# Designing a minibinder against a DUF4160 protein

The target is a DUF4160 domain-containing protein from Verrucomicrobiota.

Target sequence: MPVLSKFYGIVIRMVFTRAFAAHFHAIYGQCELMVGIAPLRVIQGDAPLRVQDMVLEWAAAHQRELLDDWIRCGSALPPLPIAPLQ

Starting binder sequence: SAEELEAALEALKESVKAKLGGGEGFKELEKELFDFFKAVAKEEKEDKEAAKKALAGLYRLILDNFEDKFPEFLQVVETMLPQVDAEIAAEEQ

Structure prediction before any mutation:
Amino acid sequence: MPVLSKFYGIVIRMVFTRAFAAHFHAIYGQCELMVGIAPLRVIQGDAPLRVQDMVLEWAAAHQRELLDDWIRCGSALPPLPIAPLQ
Amino acid sequence: SAEELEAALEALKESVKAKLGGGEGFKELEKELFDFFKAVAKEEKEDKEAAKKALAGLYRLILDNFEDKFPEFLQVVETMLPQVDAEIAAEEQ
């Protein structure tokens, strides 16, 4: 899975699947979240609440970029990097 | 086949542009969308890349030309996916 962004020990990765839900993965140590983009929500996984809050805050600020990158992955194009959470 | 799926995608794109561009909603596209997603799911068993490309092509059309409807489109897909999978499972029994 290509890396889209990194911040505060969180790595954002993406893959396109037939699942039909636009999503990404947030990795924090041994924790992993599967996060839906539209609507923004944690689909699977668990992590400390501060990590979940940071991921959702970041994703809210970059929702269109995340949708574009997800579609790019489905078209066999590399996703574009997204600015980290400030 | 990949060719049949690409032709189905192009026909669907024309219908989406006509109906959504003409002020109709996703209700008027339900059967066409269902049939397309079923074709995608069946093609994935033979050619995963063709299935992904066709699906991404539909998503790109809607995001680029009907962005205000994209959240609604995703809800339609989420509702429709289990129905597609159930129909395929029933046909295989």

All structures and binding outcomes here are computer predictions, not measurements.

## 1. L81F

Problem: What happens when binder Leu81, in helix 4, becomes phenylalanine?

Solution: Predicted affinity is much higher, and this mutant becomes the best design so far. Leu81 lies against target Phe20, whereas Phe81 meets target Arg18, and binder Phe70 gains contact with target Ile71. Aromatic rings pair well with arginine, which may explain the gain.

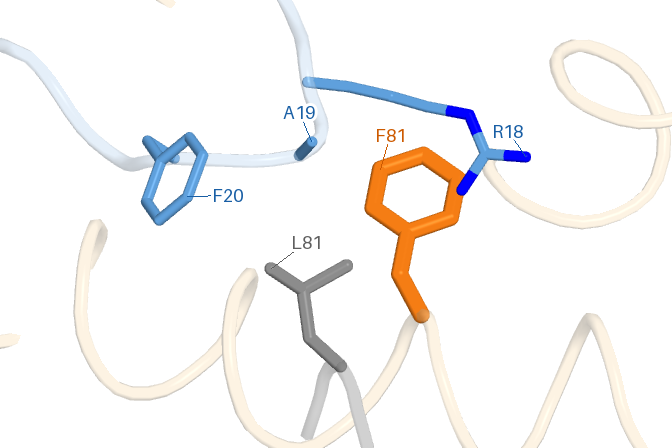
L81F, with the old side chain gray, the new one orange, and target Arg18, Ala19 and Phe20 blue. Each close-up shows one of several predicted models, with close polar atoms joined by dashes; a bond that most other predictions lack is treated as absent in the text.

## 2. L55V, A56L, D85L

Problem: How do L55V and A56L in helix 3 fare alongside D85L in helix 4?

Solution: They are expected to reduce affinity sharply. Binder Leu55 and Ala56 normally touch target Phe16, while binder Asp85 forms a salt bridge with target Arg18. The mutant cannot be placed reliably, perhaps because both packing and charge pairing suffer.

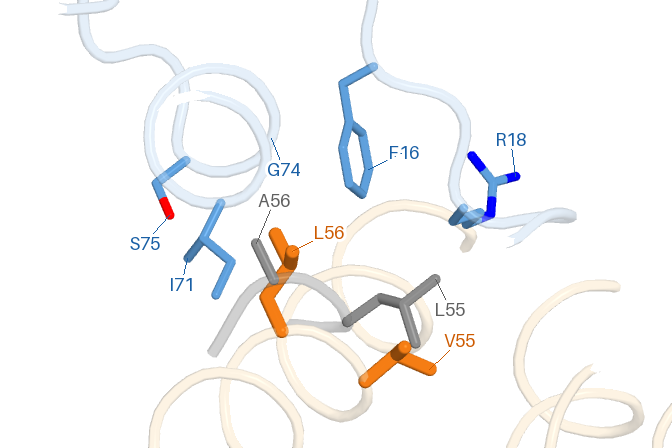
A56L and L55V near target Phe16, Arg18, Ile71 and Gly74.

## 3. L55W

Problem: What does tryptophan do in place of binder Leu55?

Solution: Predicted affinity is much lower, with no dependable bound structure. Leucine rests against target Phe16, where the large indole ring may not fit.

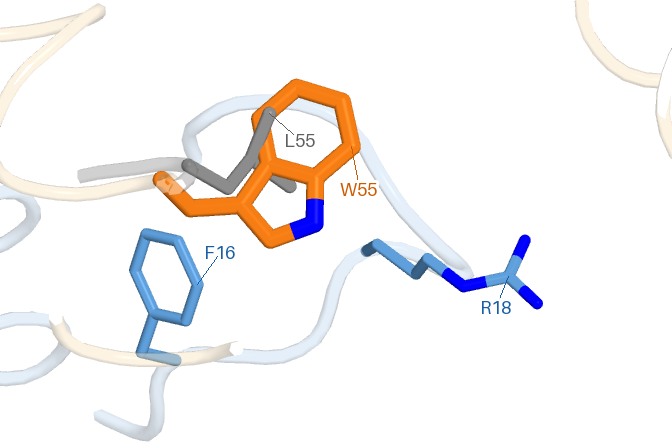
L55W overlaid on the earlier pose, beside target Phe16 and Arg18.

## 4. E49Q, L63H

Problem: What follows from pairing E49Q with L63H in helix 3?

Solution: The pair is expected to reduce affinity greatly, and its placement is uncertain. Binder Glu49 only grazes target Ala76, but binder Leu63 nestles among target Arg64, Leu67, Asp68 and Ile71. A polar histidine there is the likelier cause, though neither swap is tested alone.

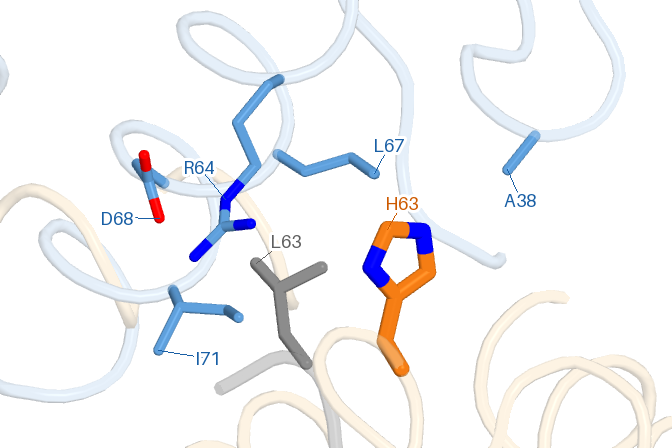
L63H overlaid on the earlier pose, among target Arg64, Leu67, Asp68 and Ile71.

## 5. D64W

Problem: How does the binder respond when Asp64 in helix 3 becomes tryptophan?

Solution: Predicted affinity is far lower, and no clear binding mode emerges. The aspartate pairs with target Arg64 while sitting near the like-charged target Asp68. Losing the salt bridge, or adding bulk, seems to outweigh any relief from repulsion.

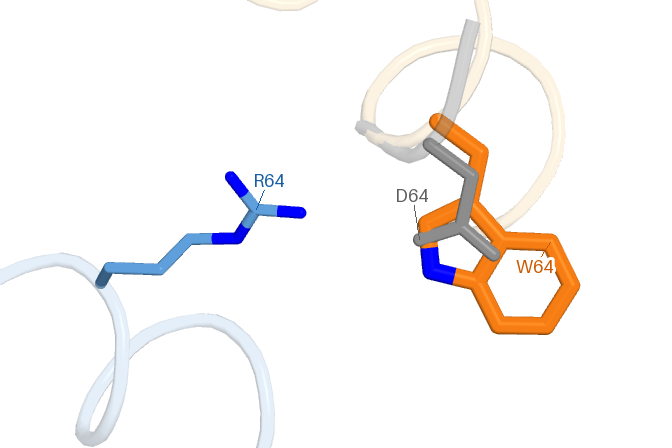
D64W beside target Arg64.

## 6. A56I, R60V, D85A

Problem: What is the effect of three nonpolar swaps, A56I, R60V and D85A?

Solution: This mutant has much lower predicted affinity and no trustworthy docked position. Binder Arg60 and Asp85 normally bridge to target Asp68 and Arg18, respectively, which their replacements cannot do. Isoleucine may also crowd target Phe16 and Gly74.

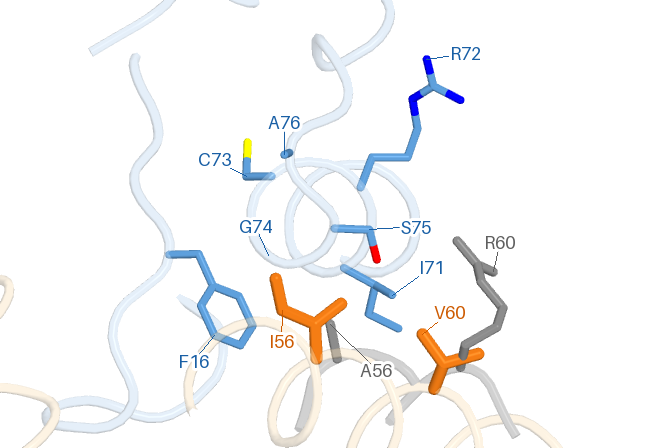
R60V and A56I overlaid on the earlier pose, near target Phe16, Ile71 and Gly74.

## 7. A41Y, D85Y

Problem: What if binder Ala41 in helix 2 and Asp85 both become tyrosine?

Solution: The swaps are expected to reduce affinity steeply. Both original residues lie by target Arg18, the alanine brushing it and the aspartate pairing with its charge. The new arrangement is unresolved, but two bulky neutral rings may be poor substitutes for that pairing.

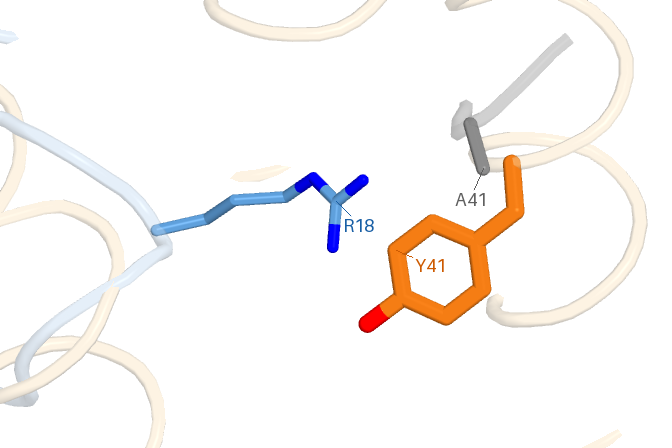
A41Y overlaid on the earlier pose, beside target Arg18.

## 8. E67M, F70H

Problem: How do E67M in a binder loop and F70H in helix 4 perform together?

Solution: Predicted affinity is much lower. Binder Met67 gives up a salt bridge to target Arg64 and only skims target Ala38 and Leu67. Binder His70 makes no lasting contact, whereas phenylalanine covers target Leu67 and Ile71. The binder also shifts, and its Glu44 stops resting against target Arg18.

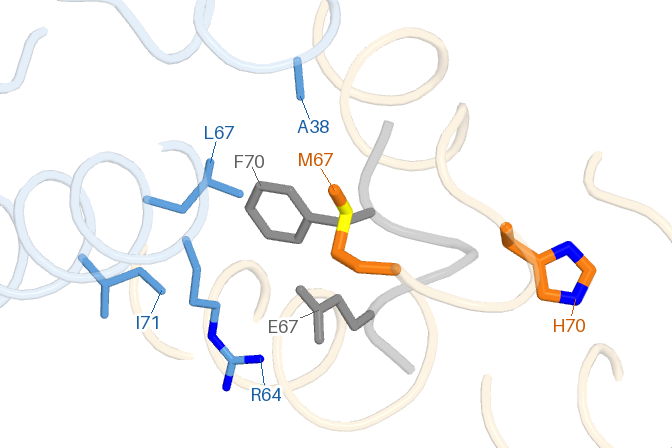
E67M and F70H near target Ala38, Arg64, Leu67 and Ile71.

## 9. F70W

Problem: What comes of enlarging binder Phe70 to tryptophan?

Solution: The swap is expected to reduce affinity substantially. Tryptophan still reaches target Leu67 and Ile71, but binder Leu74 loses contact with target Ala38. The larger ring may disturb its neighbor, although the contacts hardly explain so large a drop.

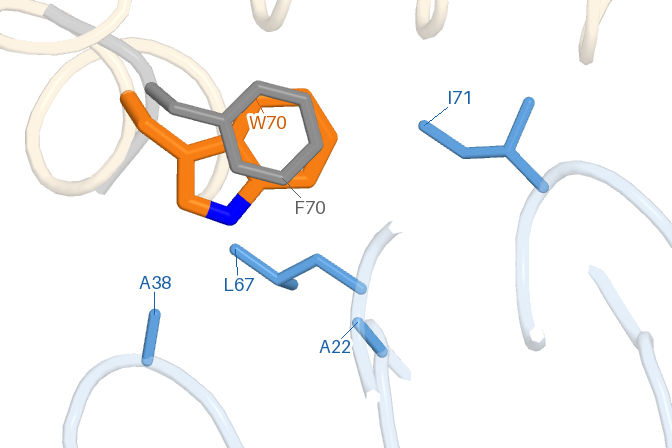
F70W near target Ala22, Ala38, Leu67 and Ile71.

## 10. L74Y, E78Y, D85S

Problem: What happens when helix 4 takes L74Y, E78Y and D85S?

Solution: Predicted affinity is far lower, and the complex is poorly defined. Binder Leu74 and Glu78 both touch target Ala21, with the leucine also reaching target Ala38. Tyrosines may be too large here, and serine cannot keep the salt bridge to target Arg18.

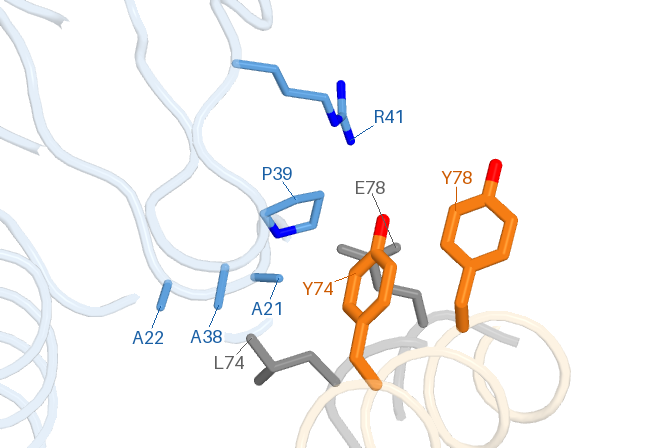
L74Y and E78Y overlaid on the earlier pose, near target Ala21, Ala38 and Arg41.

## 11. P71A, L74N

Problem: What happens when the same helix takes P71A and L74N?

Solution: These swaps are expected to enhance affinity, and both join L81F in the best design so far. Binder Asn74 keeps the contact with target Ala21 and hydrogen-bonds to the backbone of target Ala38. Binder Ala71 meets that Ala38 more fully than proline does, and binder Phe70 now reaches it too. An amide plausibly suits this exposed loop backbone, but the gain belongs to the pair.

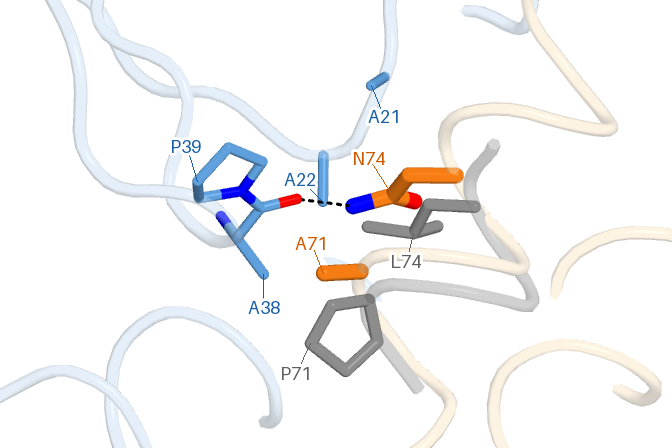
L74N and P71A near target Ala21, Ala22, Ala38 and Pro39.

## 12. Y59L

Problem: How does leucine compare with binder Tyr59 in helix 3?

Solution: Predicted affinity is essentially unchanged, and tyrosine stays. Leucine keeps contact with target Phe16 and Ile71 but not Trp70. Binder Ala56 also loses target Phe16, and binder Phe70 loses target Ala38. The remaining hydrophobic contact appears sufficient in this setting.

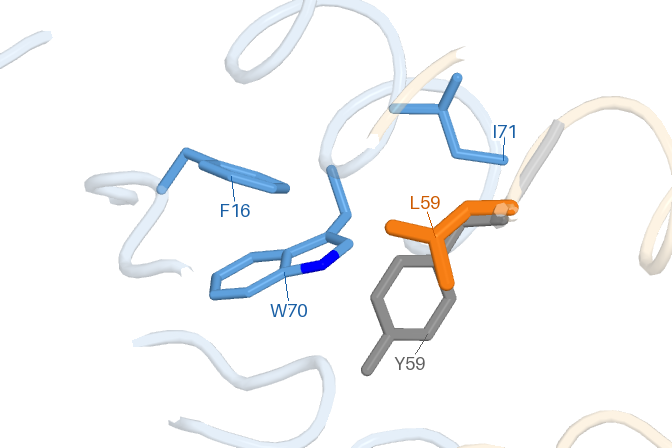
Y59L among target Phe16, Trp70 and Ile71.

## 13. A41E, D64Y, E78F

Problem: What do A41E, D64Y and E78F, spread over three helices, do together?

Solution: Predicted affinity is much lower, with no reliable placement. Binder Ala41 is marginal to target Arg18, binder Asp64 bridges to target Arg64, and binder Glu78 leans on target Ala21. Removing the bridge may matter, as with D64W, but the effects cannot be separated.

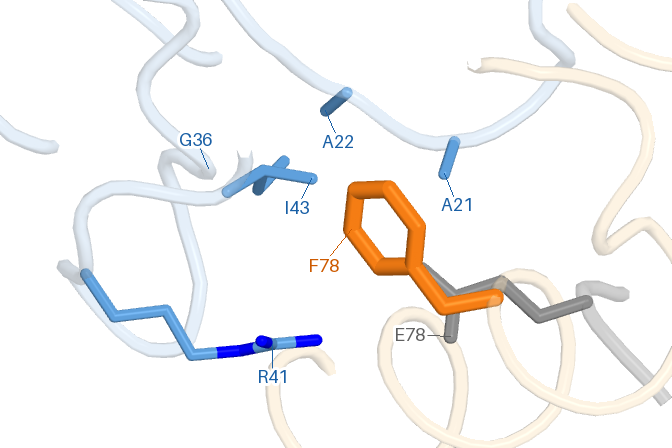
E78F near target Ala21, Ala22, Arg41 and Ile43.

## 14. L55Y

Problem: How does tyrosine fare in place of binder Leu55?

Solution: It is expected to reduce affinity greatly. Both side chains touch target Phe16 and Arg18, but the mutant loses a backbone hydrogen bond between binder Lys53 and target Gly74. Together with L55W, this suggests that a large ring keeps helix 3 from seating closely.

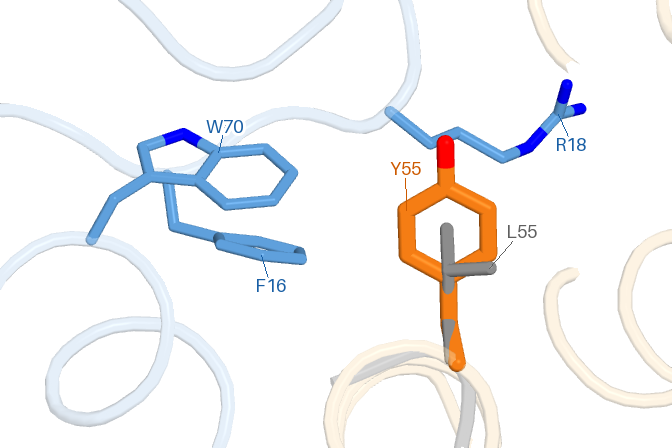
L55Y near target Phe16, Arg18 and Trp70.

## 15. R60K, E67P, F70M

Problem: What results from R60K in helix 3, E67P in the loop and F70M in helix 4?

Solution: Predicted affinity is higher, and all three swaps carry forward. Binder Lys60 stays on target Ile71, shedding both a salt bridge to target Asp68 and a like-charge encounter with target Arg64. Binder Pro67 gives up the bridge to that arginine and has no stable target contact. Binder Met70 holds target Ala38 and Leu67 but releases Ile71.

Elsewhere, binder Tyr59 and Asn74 gain hydrogen bonds to the backbone of target Ala22. Binder Asp64 is no longer close to target Asp68, and binder Ala71 loosens from target Ala38. New backbone bonds and less repulsion may outweigh the lost bridges, though no single swap can be credited.

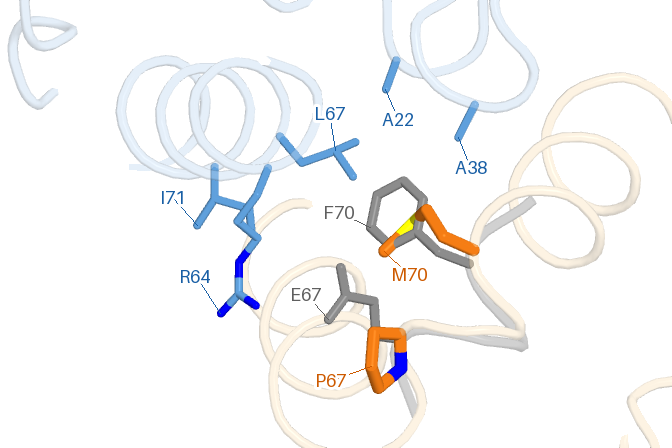
F70M and E67P near target Ala22, Ala38, Arg64 and Leu67.

## 16. Y59E, K60Y, A71R

Problem: How does the binder respond to Y59E, K60Y and A71R?

Solution: The combination is expected to reduce affinity sharply, and its bound geometry is uncertain. Binder Tyr59 bonds to target Ala22 and lies against target Trp70 and Ile71, a largely nonpolar setting that probably disfavors glutamate. The swaps at binder Lys60, on target Ile71, and binder Ala71, near target Pro39, may also contribute.

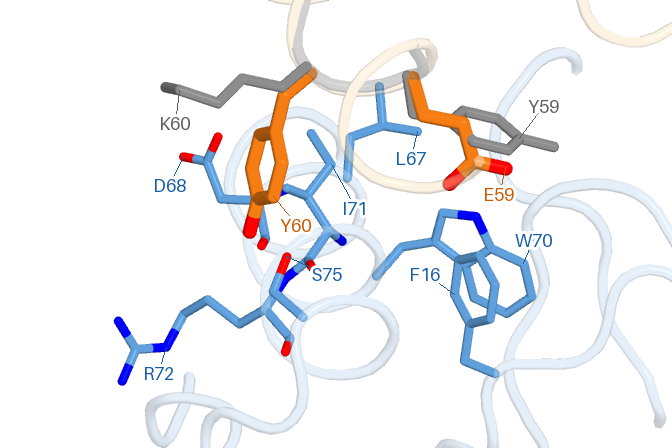
Y59E and K60Y overlaid on the earlier pose, near target Phe16, Asp68, Trp70 and Ile71.

## 17. A41W, A71L, D85W

Problem: What do the larger side chains of A41W, A71L and D85W bring?

Solution: Predicted affinity is far lower, without a convincing complex. Binder Ala41 only brushes target Arg18, and binder Ala71 skims target Ala38 and Pro39, but light contact need not mean spare room. Replacing binder Asp85 also removes its salt bridge to target Arg18.

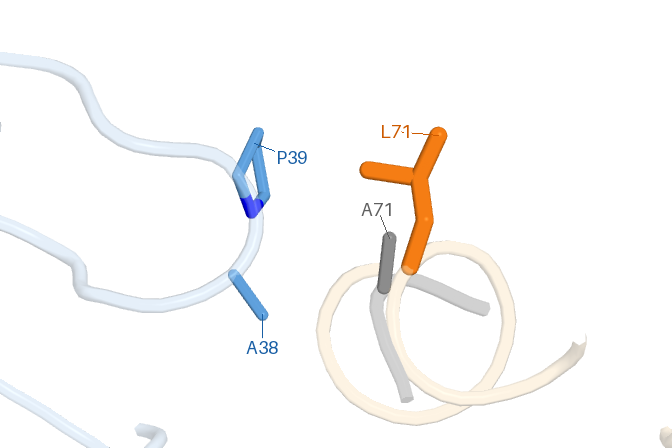
A71L beside target Ala38 and Pro39.

## 18. M70F, N74V

Problem: What if binder Met70 returns to phenylalanine while Asn74 becomes valine?

Solution: This mutant has much lower predicted affinity. Phenylalanine still touches target Ala38 and Leu67, and valine touches target Ala21, but the asparagine's bonds to the target backbone at Ala22 and Ala38 vanish. Binder Tyr59 also loses target Ala22, and binder Leu55 loses target Arg18. The broken hydrogen-bond network is a likely cause.

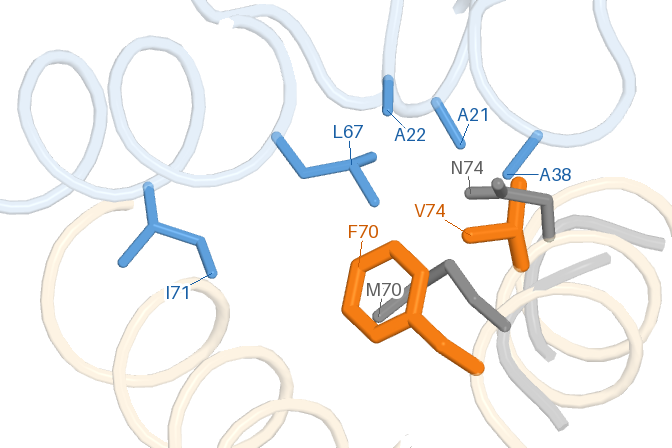
N74V and M70F near target Ala21, Ala22, Ala38 and Leu67.

## 19. A56R, F81Q

Problem: What is the effect of two polar swaps, A56R and F81Q?

Solution: They are expected to reduce affinity greatly, and the binder finds no well-defined position. Binder Ala56 fits among target Phe16, Ile71 and Gly74, where arginine is probably too large. Glutamine also removes the ring that binder Phe81 lays against target Arg18.

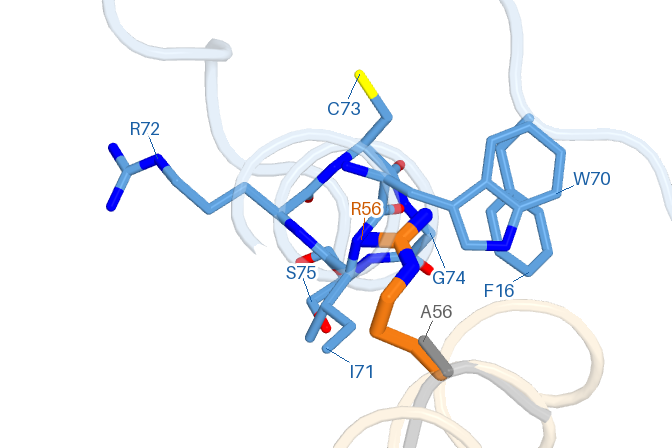
A56R overlaid on the earlier pose, near target Phe16, Ile71 and Gly74.

## What this target wants from a binder

The best design overall is mutant 15, carrying R60K, E67P, F70M, P71A, L74N and L81F. Its predicted affinity is much higher than the starting binder's, and its interface is modelled with confidence.

Final binder sequence: SAEELEAALEALKESVKAKLGGGEGFKELEKELFDFFKAVAKEEKEDKEAAKKALAGLYKLILDNFPDKMAEFNQVVETMFPQVDAEIAAEEQ

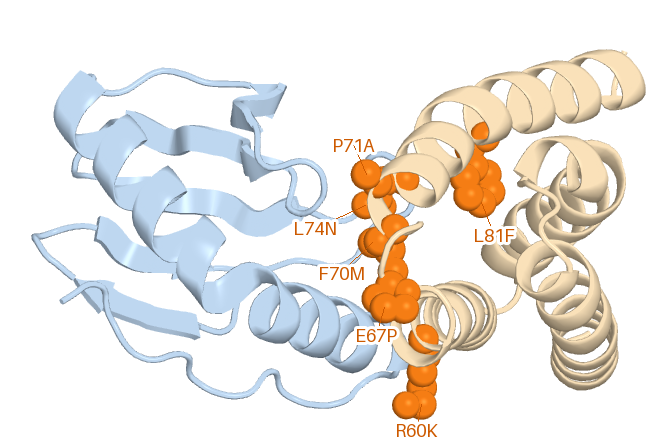
The final complex, with the target pale blue, the binder pale orange and side chains that differ from the start as orange spheres.

On binder helix 3, the predictions favor closely fitted hydrophobic residues: Leu55 against target Phe16, a small Ala56 beside target Gly74, and Leu63 against target Leu67 and Ile71. Binder Tyr59 combines packing with a bond to target Ala22, although leucine does about as well in an earlier design lacking that bond.

On helix 4, they favor an aromatic Phe81 against target Arg18, the only gain traced to a single swap, with the binder's acidic Glu44 and Asp85 pairing with the same arginine. They also favor binder Asn74 bonding to the target's loop backbone, accompanied by a flexible Met70 and a small Ala71, while binder Glu78 bridges to target Arg41. Evidence for these supporting residues comes from contacts and combined swaps.

The predictions disfavor large rings at binder position 55 and tryptophan at 64 or 70. Less certainly, since the swaps come in groups, they argue against bulk at 41, 56 or 78, glutamate at 59, histidine at 63, and removing the acid at 85.